Client: My target is an SdiA-regulated family protein, possibly a single domain of it, and my binder is a nanobody.

Target sequence: MQEISGLVYYNGKFIAQNDEEGRLYEISLHTDKPYPSWKFAKSGDYEEVVHTDMDWYVLKSNGTLYRVFDMFTDSTSSQQFKLKLKGGKEFEAAFFDKRKQSIVIICKDCAYDDDKGVTSAFSFDLNTLEFNEKPVFQVSLDEISKIGKESTKRFRPSAAAVHPTENRIYVLSSINRMLVIIDFDGKVKEVHHLDHKIFRQPEGITFAPNGDMYISNEANDQSMANILKFTYHPAR

Starting design: QVQLQESGGGLVQPGGSLRLSCAASGDILSFIAMGWYRQSPGKQRELVATITRSGTARHVYSVKGRFTISRENAKNAWYLQMNSLKPEDTGVYYCHAVDSDDGDSWGQGTQVTVSS

Modelled complex:
């Protein structure tokens, strides 16, 4: 598991994918390798895993969502759904919006956003199993710059997760070295700059039900992959 | 080409029951998943339930506890048992099959009307 790019806390363990194999892995912090795994699709460029109320989904970098069937069995398989968006597009971050029963995917680098000063997000409706081709929200680069107190001309999300109790979305960017907290309308609430000595290649983010946050780092030539834990301290 | 045909629709009073059937021309063991969708007047077609090749069933929240998807491999068919029907369940019900990771097949639809 040197190439963890997506991470979901699930029943005291983690469900993860790497960016190449079309497999989901079950990772326990108390269990030695090898980890159980389930092949949902052929090899590809996979970036994020999302658990909904009904099914598992995996995001491919081009905006394709894979609905996973028969997770945790010998018969694991999937069905694809493609976003129809003209021009270049790249996605690495997704989250489940339980209220709207949708999956939201957030542009890392989309031609749709060129010269608009925003980062767009698109929704996939879990009732119809269809994408909406218009953004569900747009995150303002000016808001990120103002709140982060540093000019940010491009925002490049690498992962996202919904906080279990705060009604807020934590958007991680490895490239920007930022954690940006937004609401469900895409309005920026907080910007946190990440120390690169701790967050070398942060590619996954997830929450336990108690609010504890976990961030995965990918391995590189100099260090092993790891999962960082941050204990939740609710505001007064 | 796989052909799918629904049957079992009709008119029923609120609180009543119907059982929909989908017959397939091909071997349903070759499908990844089988399901039911519905389309209410003036709305988009929406998912109701899915059953996979391994037999795992999933139902959307609006029908949980009232509808049950099942399949019968020997008859090359799957079913939707609809209990405690409500007027908002009125619509055309389509059976659906995922026959490959990017291919699917649809039935013609059967009308379900829940009215007093």
């Amino acid at each position: 598991m040197q190439e963890i790019s997506g991470l979901v806390y699930y029943n005291g363990k983690f469900i993860a994918q790497n960016d190449e194999e079309g497999r989901l892995y079950e990772i326990s912090l108390h269990t030695d390798k090898p980890y159980p795994s389930w092949k949902f699709a052929k090899s590809g460029d996979y970036e994020e895993v999302v658990h909904t109320d009904m099914d598992w989904y995996v995001l491919k970098s081009n905006g394709t969502l894979y609905r996973v069937f028969d997770m945790f069995t010998d018969s694991t398989s999937s069905q694809q759904f493609k976003l129809k968006l003209k021009g270049g597009k790249e996605f690495e971050a997704a989250f489940f919006d339980k209220r709207k029963q949708s999956i939201v995917i957030i542009c890392k680098d989309c031609a749709y956003d060129d010269d608009k000063g925003v980062t767009s997000a698109f929704s996939f409706d879990l009732n119809t199993l269809e994408f909406n081709e218009k953004p569900v929200f747009q995150v303002s680069l000016d808001e990120i710059s103002k709140i982060g107190k540093e000019s940010t001309k491009r925002f490049r999300p690498s992962a996202a997760a919904v906080h279990p109790t705060e009604n807020r979305i934590y958007v991680l960017s490895s490239i920007n070295r930022m954690l940006v907290i937004i609401d469900f309308d895409g309005k920026v609430k907080e910007v946190h700059h990440l120390d690169h000595k701790i967050f070398r290649q942060p590619e996954g983010i997830t929450f336990a039900p108690n609010g504890d946050m976990y961030i995965s780092n990918e391995a590189n030539d100099q260090s092993m992959a790891n999962i960082l834990k941050f204990t939740y301290h609710p505001a007064r | 080409q796989v052909q799918l045909q629904e049957s079992g629709g009709g008119l029923v009073q609120p609180g009543g029951s119907l059982r929909l059937s989908c017959a397939a021309s091909g071997d349903i063991l070759s499908f990844i998943a089988m399901g039911w969708y519905r389309q209410s007047p003036g709305k988009q077609r929406e998912l109701v339930a899915t059953i996979t090749r391994s037999g795992t069933a999933r139902h959307v929240y609006s029908v949980k506890g009232r509808f049950t998807i099942s399949r019968e491999n020997a008859k090359n068919a799957w079913y939707l048992q609809m209990n405690s029907l409500k007027p908002e369940d009125t619509g055309v019900y389509y059976c659906h099959a995922v026959d490959s990771d990017d291919g699917d097949s649809w039935g013609q639809g059967t009308q379900v009307t829940v009215s007093s």

How does the binder sit?

Consultant: All structures and binding effects here are computed predictions, not measurements. Numbering runs sequentially along each chain, without an antibody scheme.

The binder's I32 and A33 in CDR1 and T52 in CDR2 surround target F69. Also in CDR2, T52, S54 and T56 hydrogen-bond to target D70, T50 to target R67, and R58 to the backbone of target M54. In CDR3, V98 rests against target Q79, and D101 pairs backbones with target Q80. The framework contributes too: Q44 meets target T128 and E130, and L47 makes a backbone hydrogen bond with target N127.

Client: What does A33S+S54P do as a first step?

Consultant: It scores far below the start. S33 still touches target F69 but puts a polar group by the ring. P54 lies against target D70 and S75 without serine's hydrogen bond, and binder Q44 loses its bond to target E130. Proline may also strain the loop, though either edit could be responsible.

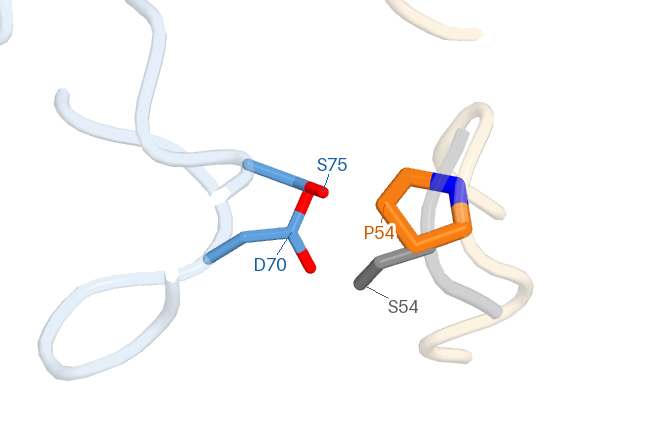
S54P beside target D70 and S75, with the old side chain gray, the new one orange and target residues blue. These views use one predicted model apiece and draw its polar contacts as dashes; the discussion ignores those that don't recur across predictions.

Client: And S54R alone?

Consultant: It scores about level, so the start remains the working design. The hydrogen bond to target D70 goes, arginine finds no lasting partner, and the binder adopts another pose. The tie therefore says little about whether arginine fits the original arrangement.

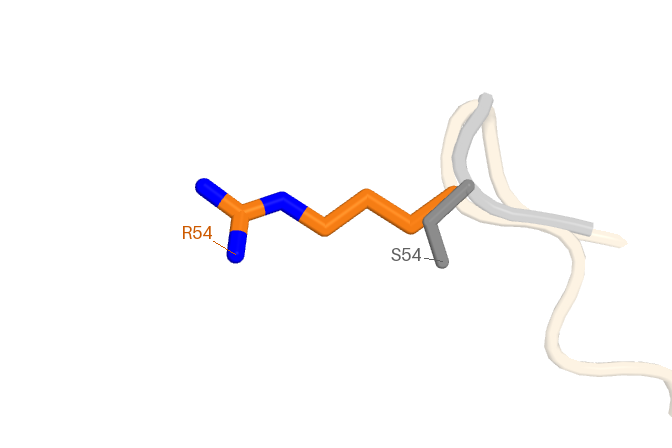
S54R, with the old binder overlaid on the new pose and no target residue close enough to draw.

Client: What about S30I, in CDR1?

Consultant: That scores above the start and becomes the working design. Neither serine nor isoleucine keeps hold of the target, so the contacts don't explain the gain. An effect on loop shape is one possibility.

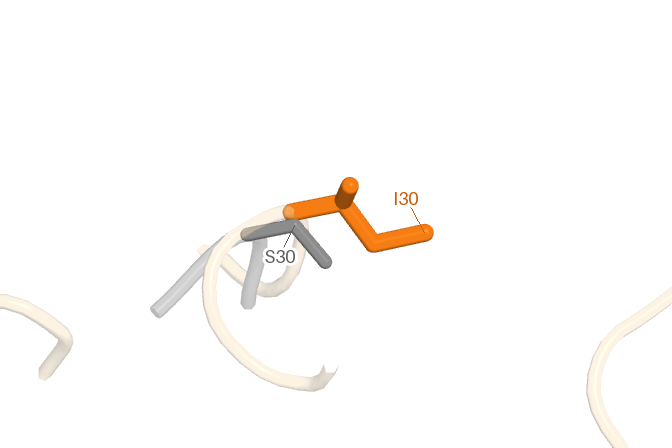
S30I, with no target residue near enough to show.

Client: How does T50V compare?

Consultant: It scores below the working design. Valine has threonine's shape but no hydroxyl, so the hydrogen bond to target R67 gives way to faint contact with R67 and M54. New contacts elsewhere, including binder I32 with target S77 and binder Y37 with target L129, apparently don't compensate.

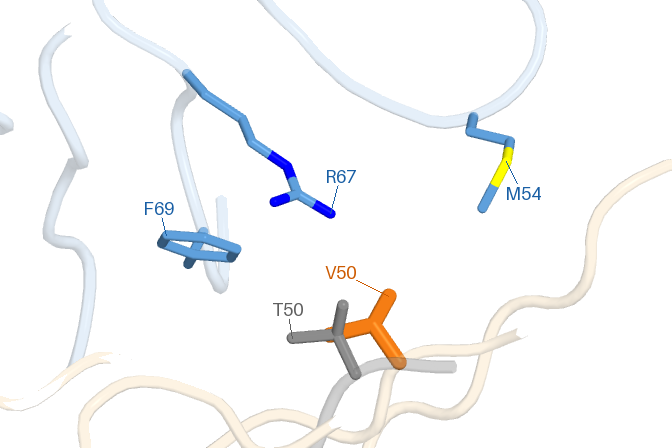
T50V among target M54, R67 and F69.

Client: Suppose the step is I32Q+V98T.

Consultant: The pair lands far below the working design. Q32 still meets target F69 and adds S77, while T98 stays against target Q79. Both edits make hydrophobic side chains polar, which may cost water interactions without a hydrogen bond in return. Their shares can't be separated.

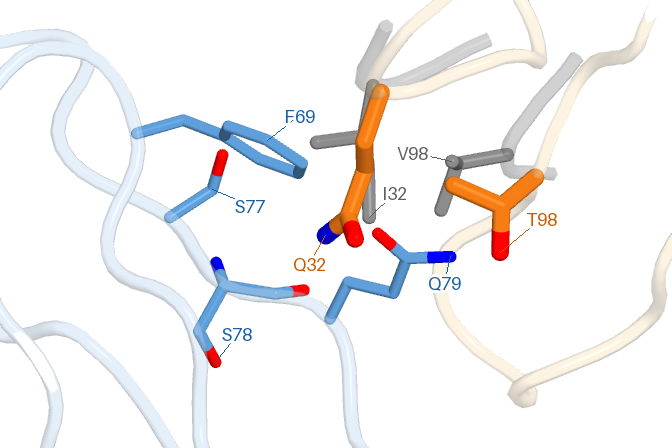
I32Q and V98T with target F69, S77, S78 and Q79.

Client: Where does R53S+D101G come out?

Consultant: Below the working design. CDR2 position 53 has no consistent target contact either way. D101 rests against target Q80 and hydrogen-bonds to it, including backbone to backbone, and glycine keeps none of this. A more flexible CDR3 is a plausible cause, though R53S may contribute.

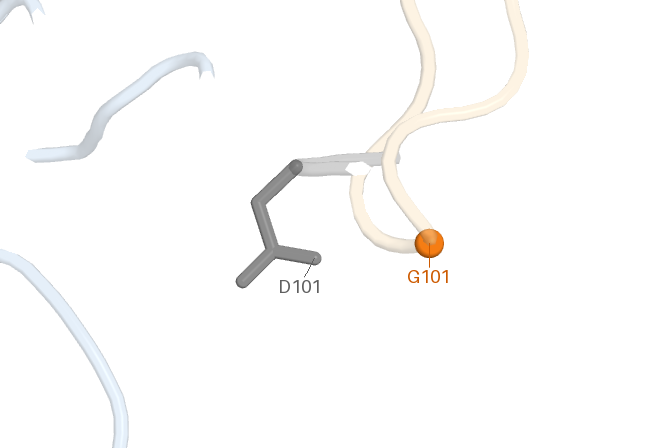
D101G, with the old binder placed on the new pose and no target residue within drawing range.

Client: And S54Y+D102A?

Consultant: That scores far below the working design. Tyrosine trades the hydrogen bond to target D70 for contact with S75. In CDR3, alanine gives up D102's contact with target Q80 and its salt bridge to K82. The pose shifts, and either loss could matter.

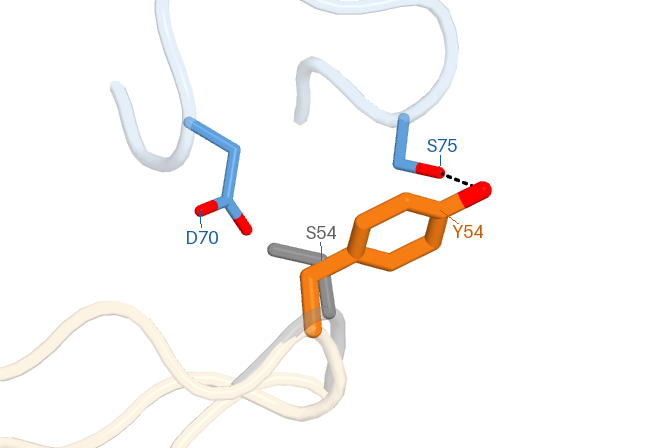
S54Y near target D70 and S75.

Client: What happens with S54W?

Consultant: It too falls far below. Like tyrosine, tryptophan leans on target S75, loses the D70 bond and comes with a shifted pose. As a lone edit, it suggests that this spot accommodates a large ring poorly.

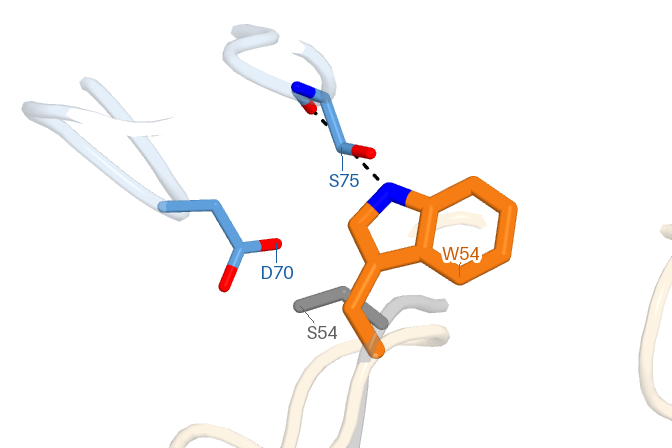
S54W alongside target D70 and S75.

Client: What does S54R do now that I30 is present?

Consultant: This time it scores far below the working design. Again the bond to target D70 disappears, arginine holds nothing, and the pose changes. The contacts don't explain the difference from the earlier tie, but neither step shows arginine exploiting D70's negative charge.

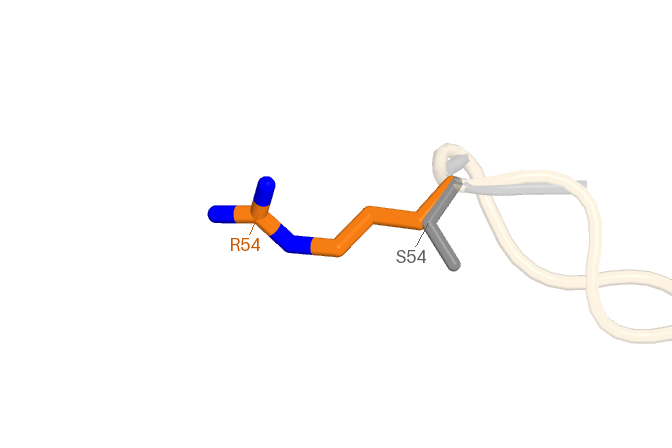
S54R with the old binder superposed on the new pose, and no target residue close enough to appear.

Client: How about R58K+D104E?

Consultant: This pair scores above the working design, and both edits carry forward. R58 at this point only rests against target M54, whereas K58 hydrogen-bonds to that residue's backbone and forms a salt bridge with target D55. CDR3 position 104 just grazes target Q79 before and after, and binder D102 gains a hydrogen bond to target Q80. Lysine's better-placed charge is the likelier explanation, but it isn't isolated.

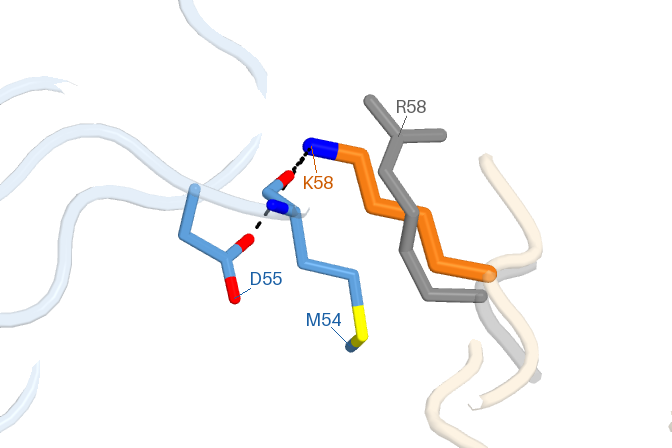
R58K next to target M54 and D55.

Client: What does S54D+D102Q give?

Consultant: A score far below the working design, with no reliable placement of the binder. Aspartate would put a negative charge beside target D70, and the longer glutamine might upset D102's hydrogen bonds to target Q80. Without a trustworthy structure, both ideas are conjecture.

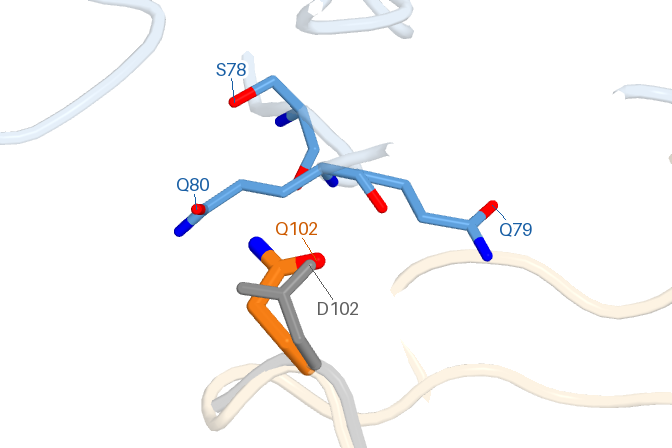
D102Q by target S78, Q79 and Q80, with the variant overlaid on the earlier design's pose.

Client: And A33L+E104N?

Consultant: Those edits score far below the working design. Leucine still touches target F69, and position 104 still only brushes target Q79, but binder T50 loses its hydrogen bond to target R67. Leucine's bulk may disturb that neighborhood, although the lost charge at 104 could also count.

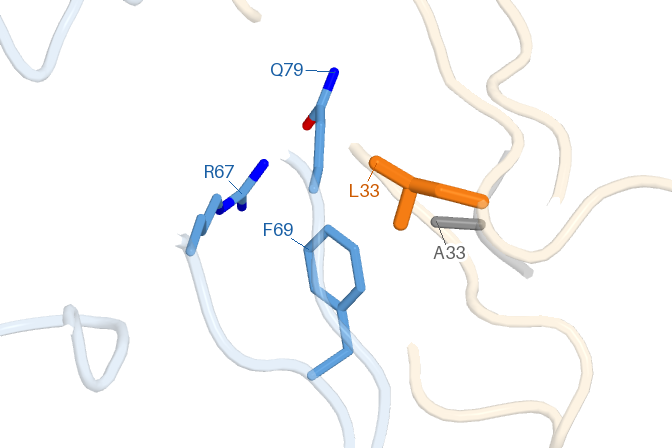
A33L amid target R67, F69 and Q79.

Client: How does I30R+K58Y fare?

Consultant: It scores roughly even and isn't kept. Position 30 stays clear of the target. Tyrosine lies against target M54 in place of lysine's hydrogen bond and D55 salt bridge, while binder D102 loses its hydrogen bonds to target Q80. Ring packing or R30 may offset those losses, so the salt bridge doesn't look essential.

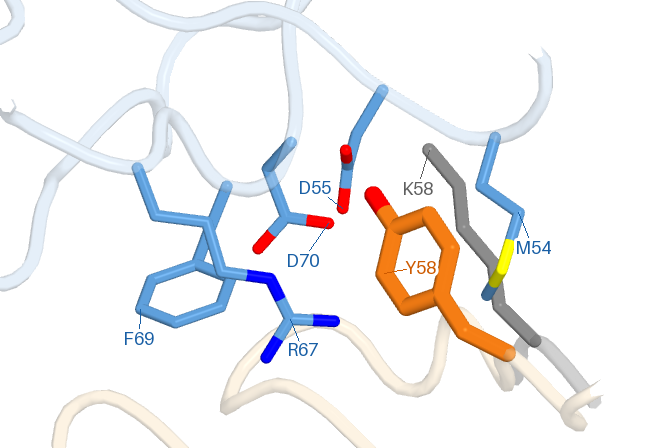
K58Y with target M54, D55, R67, F69 and D70.

Client: What about T50S+E104I?

Consultant: The result is far below the working design, and the binder's position becomes uncertain. Serine retains a hydroxyl that might reach target R67, but lacks the methyl group that may help orient it. Isoleucine replaces a charge at the interface's edge with a hydrophobic group. I can't assign the drop to either.

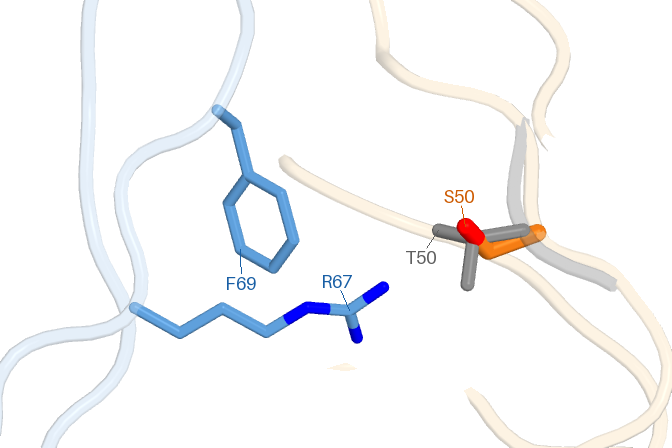
T50S near target R67 and F69, with the variant set onto the earlier design's pose.

Client: And T52S by itself?

Consultant: It scores on a par with the working design, which stays. Serine preserves the hydrogen bond to target D70 but loses threonine's packing against F69 and D70. Meanwhile, binder I32 reaches target S78, and the backbone of binder S54 bonds to D70. The methyl group seems dispensable here.

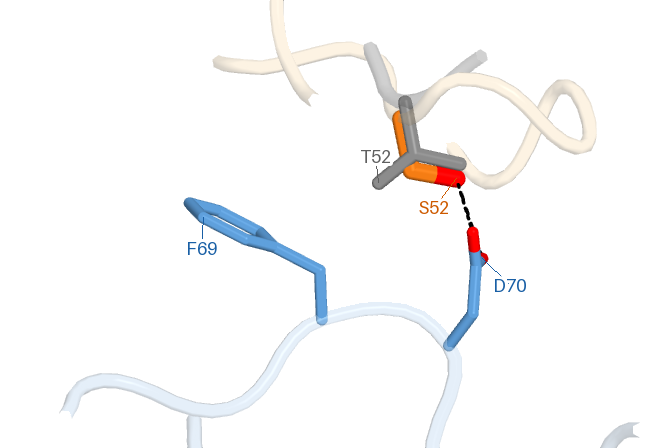
T52S beside target F69 and D70.

Client: What comes of S54A+D102N?

Consultant: It scores above the working design and takes its place. Alanine drops the hydrogen bond to target D70 and only skims D70 and S75. Uncharged N102 still rests against target Q80 and bonds to its backbone, but loses the bond to its side chain. These contacts don't explain the gain, and neither edit can be credited alone. Still, serine's hydroxyl at 54 appears unnecessary in this combination.

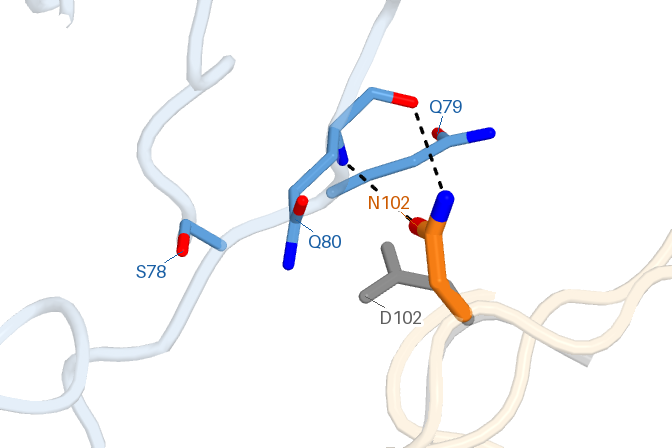
D102N with target S78, Q79 and Q80.

Client: Which design is best overall?

Consultant: That last one, carrying S30I+S54A+R58K+D102N+D104E. It scores far above the start, and its interface is predicted with confidence.

Final design: QVQLQESGGGLVQPGGSLRLSCAASGDILIFIAMGWYRQSPGKQRELVATITRAGTAKHVYSVKGRFTISRENAKNAWYLQMNSLKPEDTGVYYCHAVDSDNGESWGQGTQVTVSS

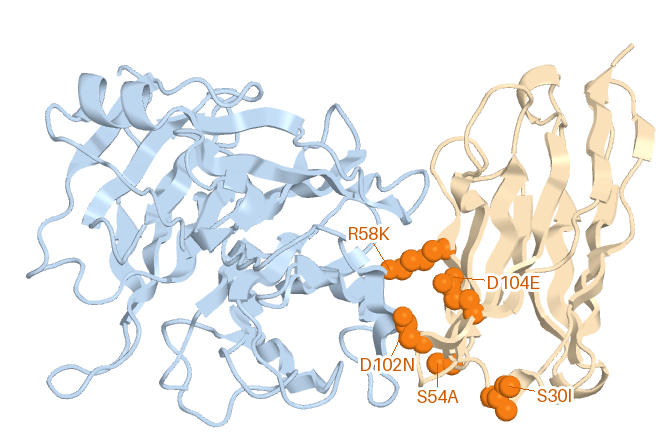
The whole final complex, with the target pale blue, the binder pale orange and side chains that differ from the start as orange spheres.

Client: So what does this target want from a binder?

Consultant: The predictions favor hydrophobic I32 and small A33 against target F69, with hydroxyls at binder positions 50, 52 and 56 for target R67 and D70. Threonine does best at 50, while serine also serves at 52. Binder position 54 suits a small residue, serine or alanine. Lysine at 58 pairs with target M54 and D55, though tyrosine may be tolerated.

In CDR3, they favor V98 against target Q79, and aspartate or asparagine at 102 to bond with target Q80. Framework Q44 and L47 hold target T128 and N127. Isoleucine at 30 helps for reasons the contacts leave open.

The clearest things to avoid are bulk at 54 and loss of the hydroxyl at 50. With less certainty, since these come from paired edits, the predictions also disfavor proline or aspartate at 54, polar replacements at 32 and 98, serine or leucine at 33, glycine at 101, alanine or glutamine at 102, and losing the acid at 104.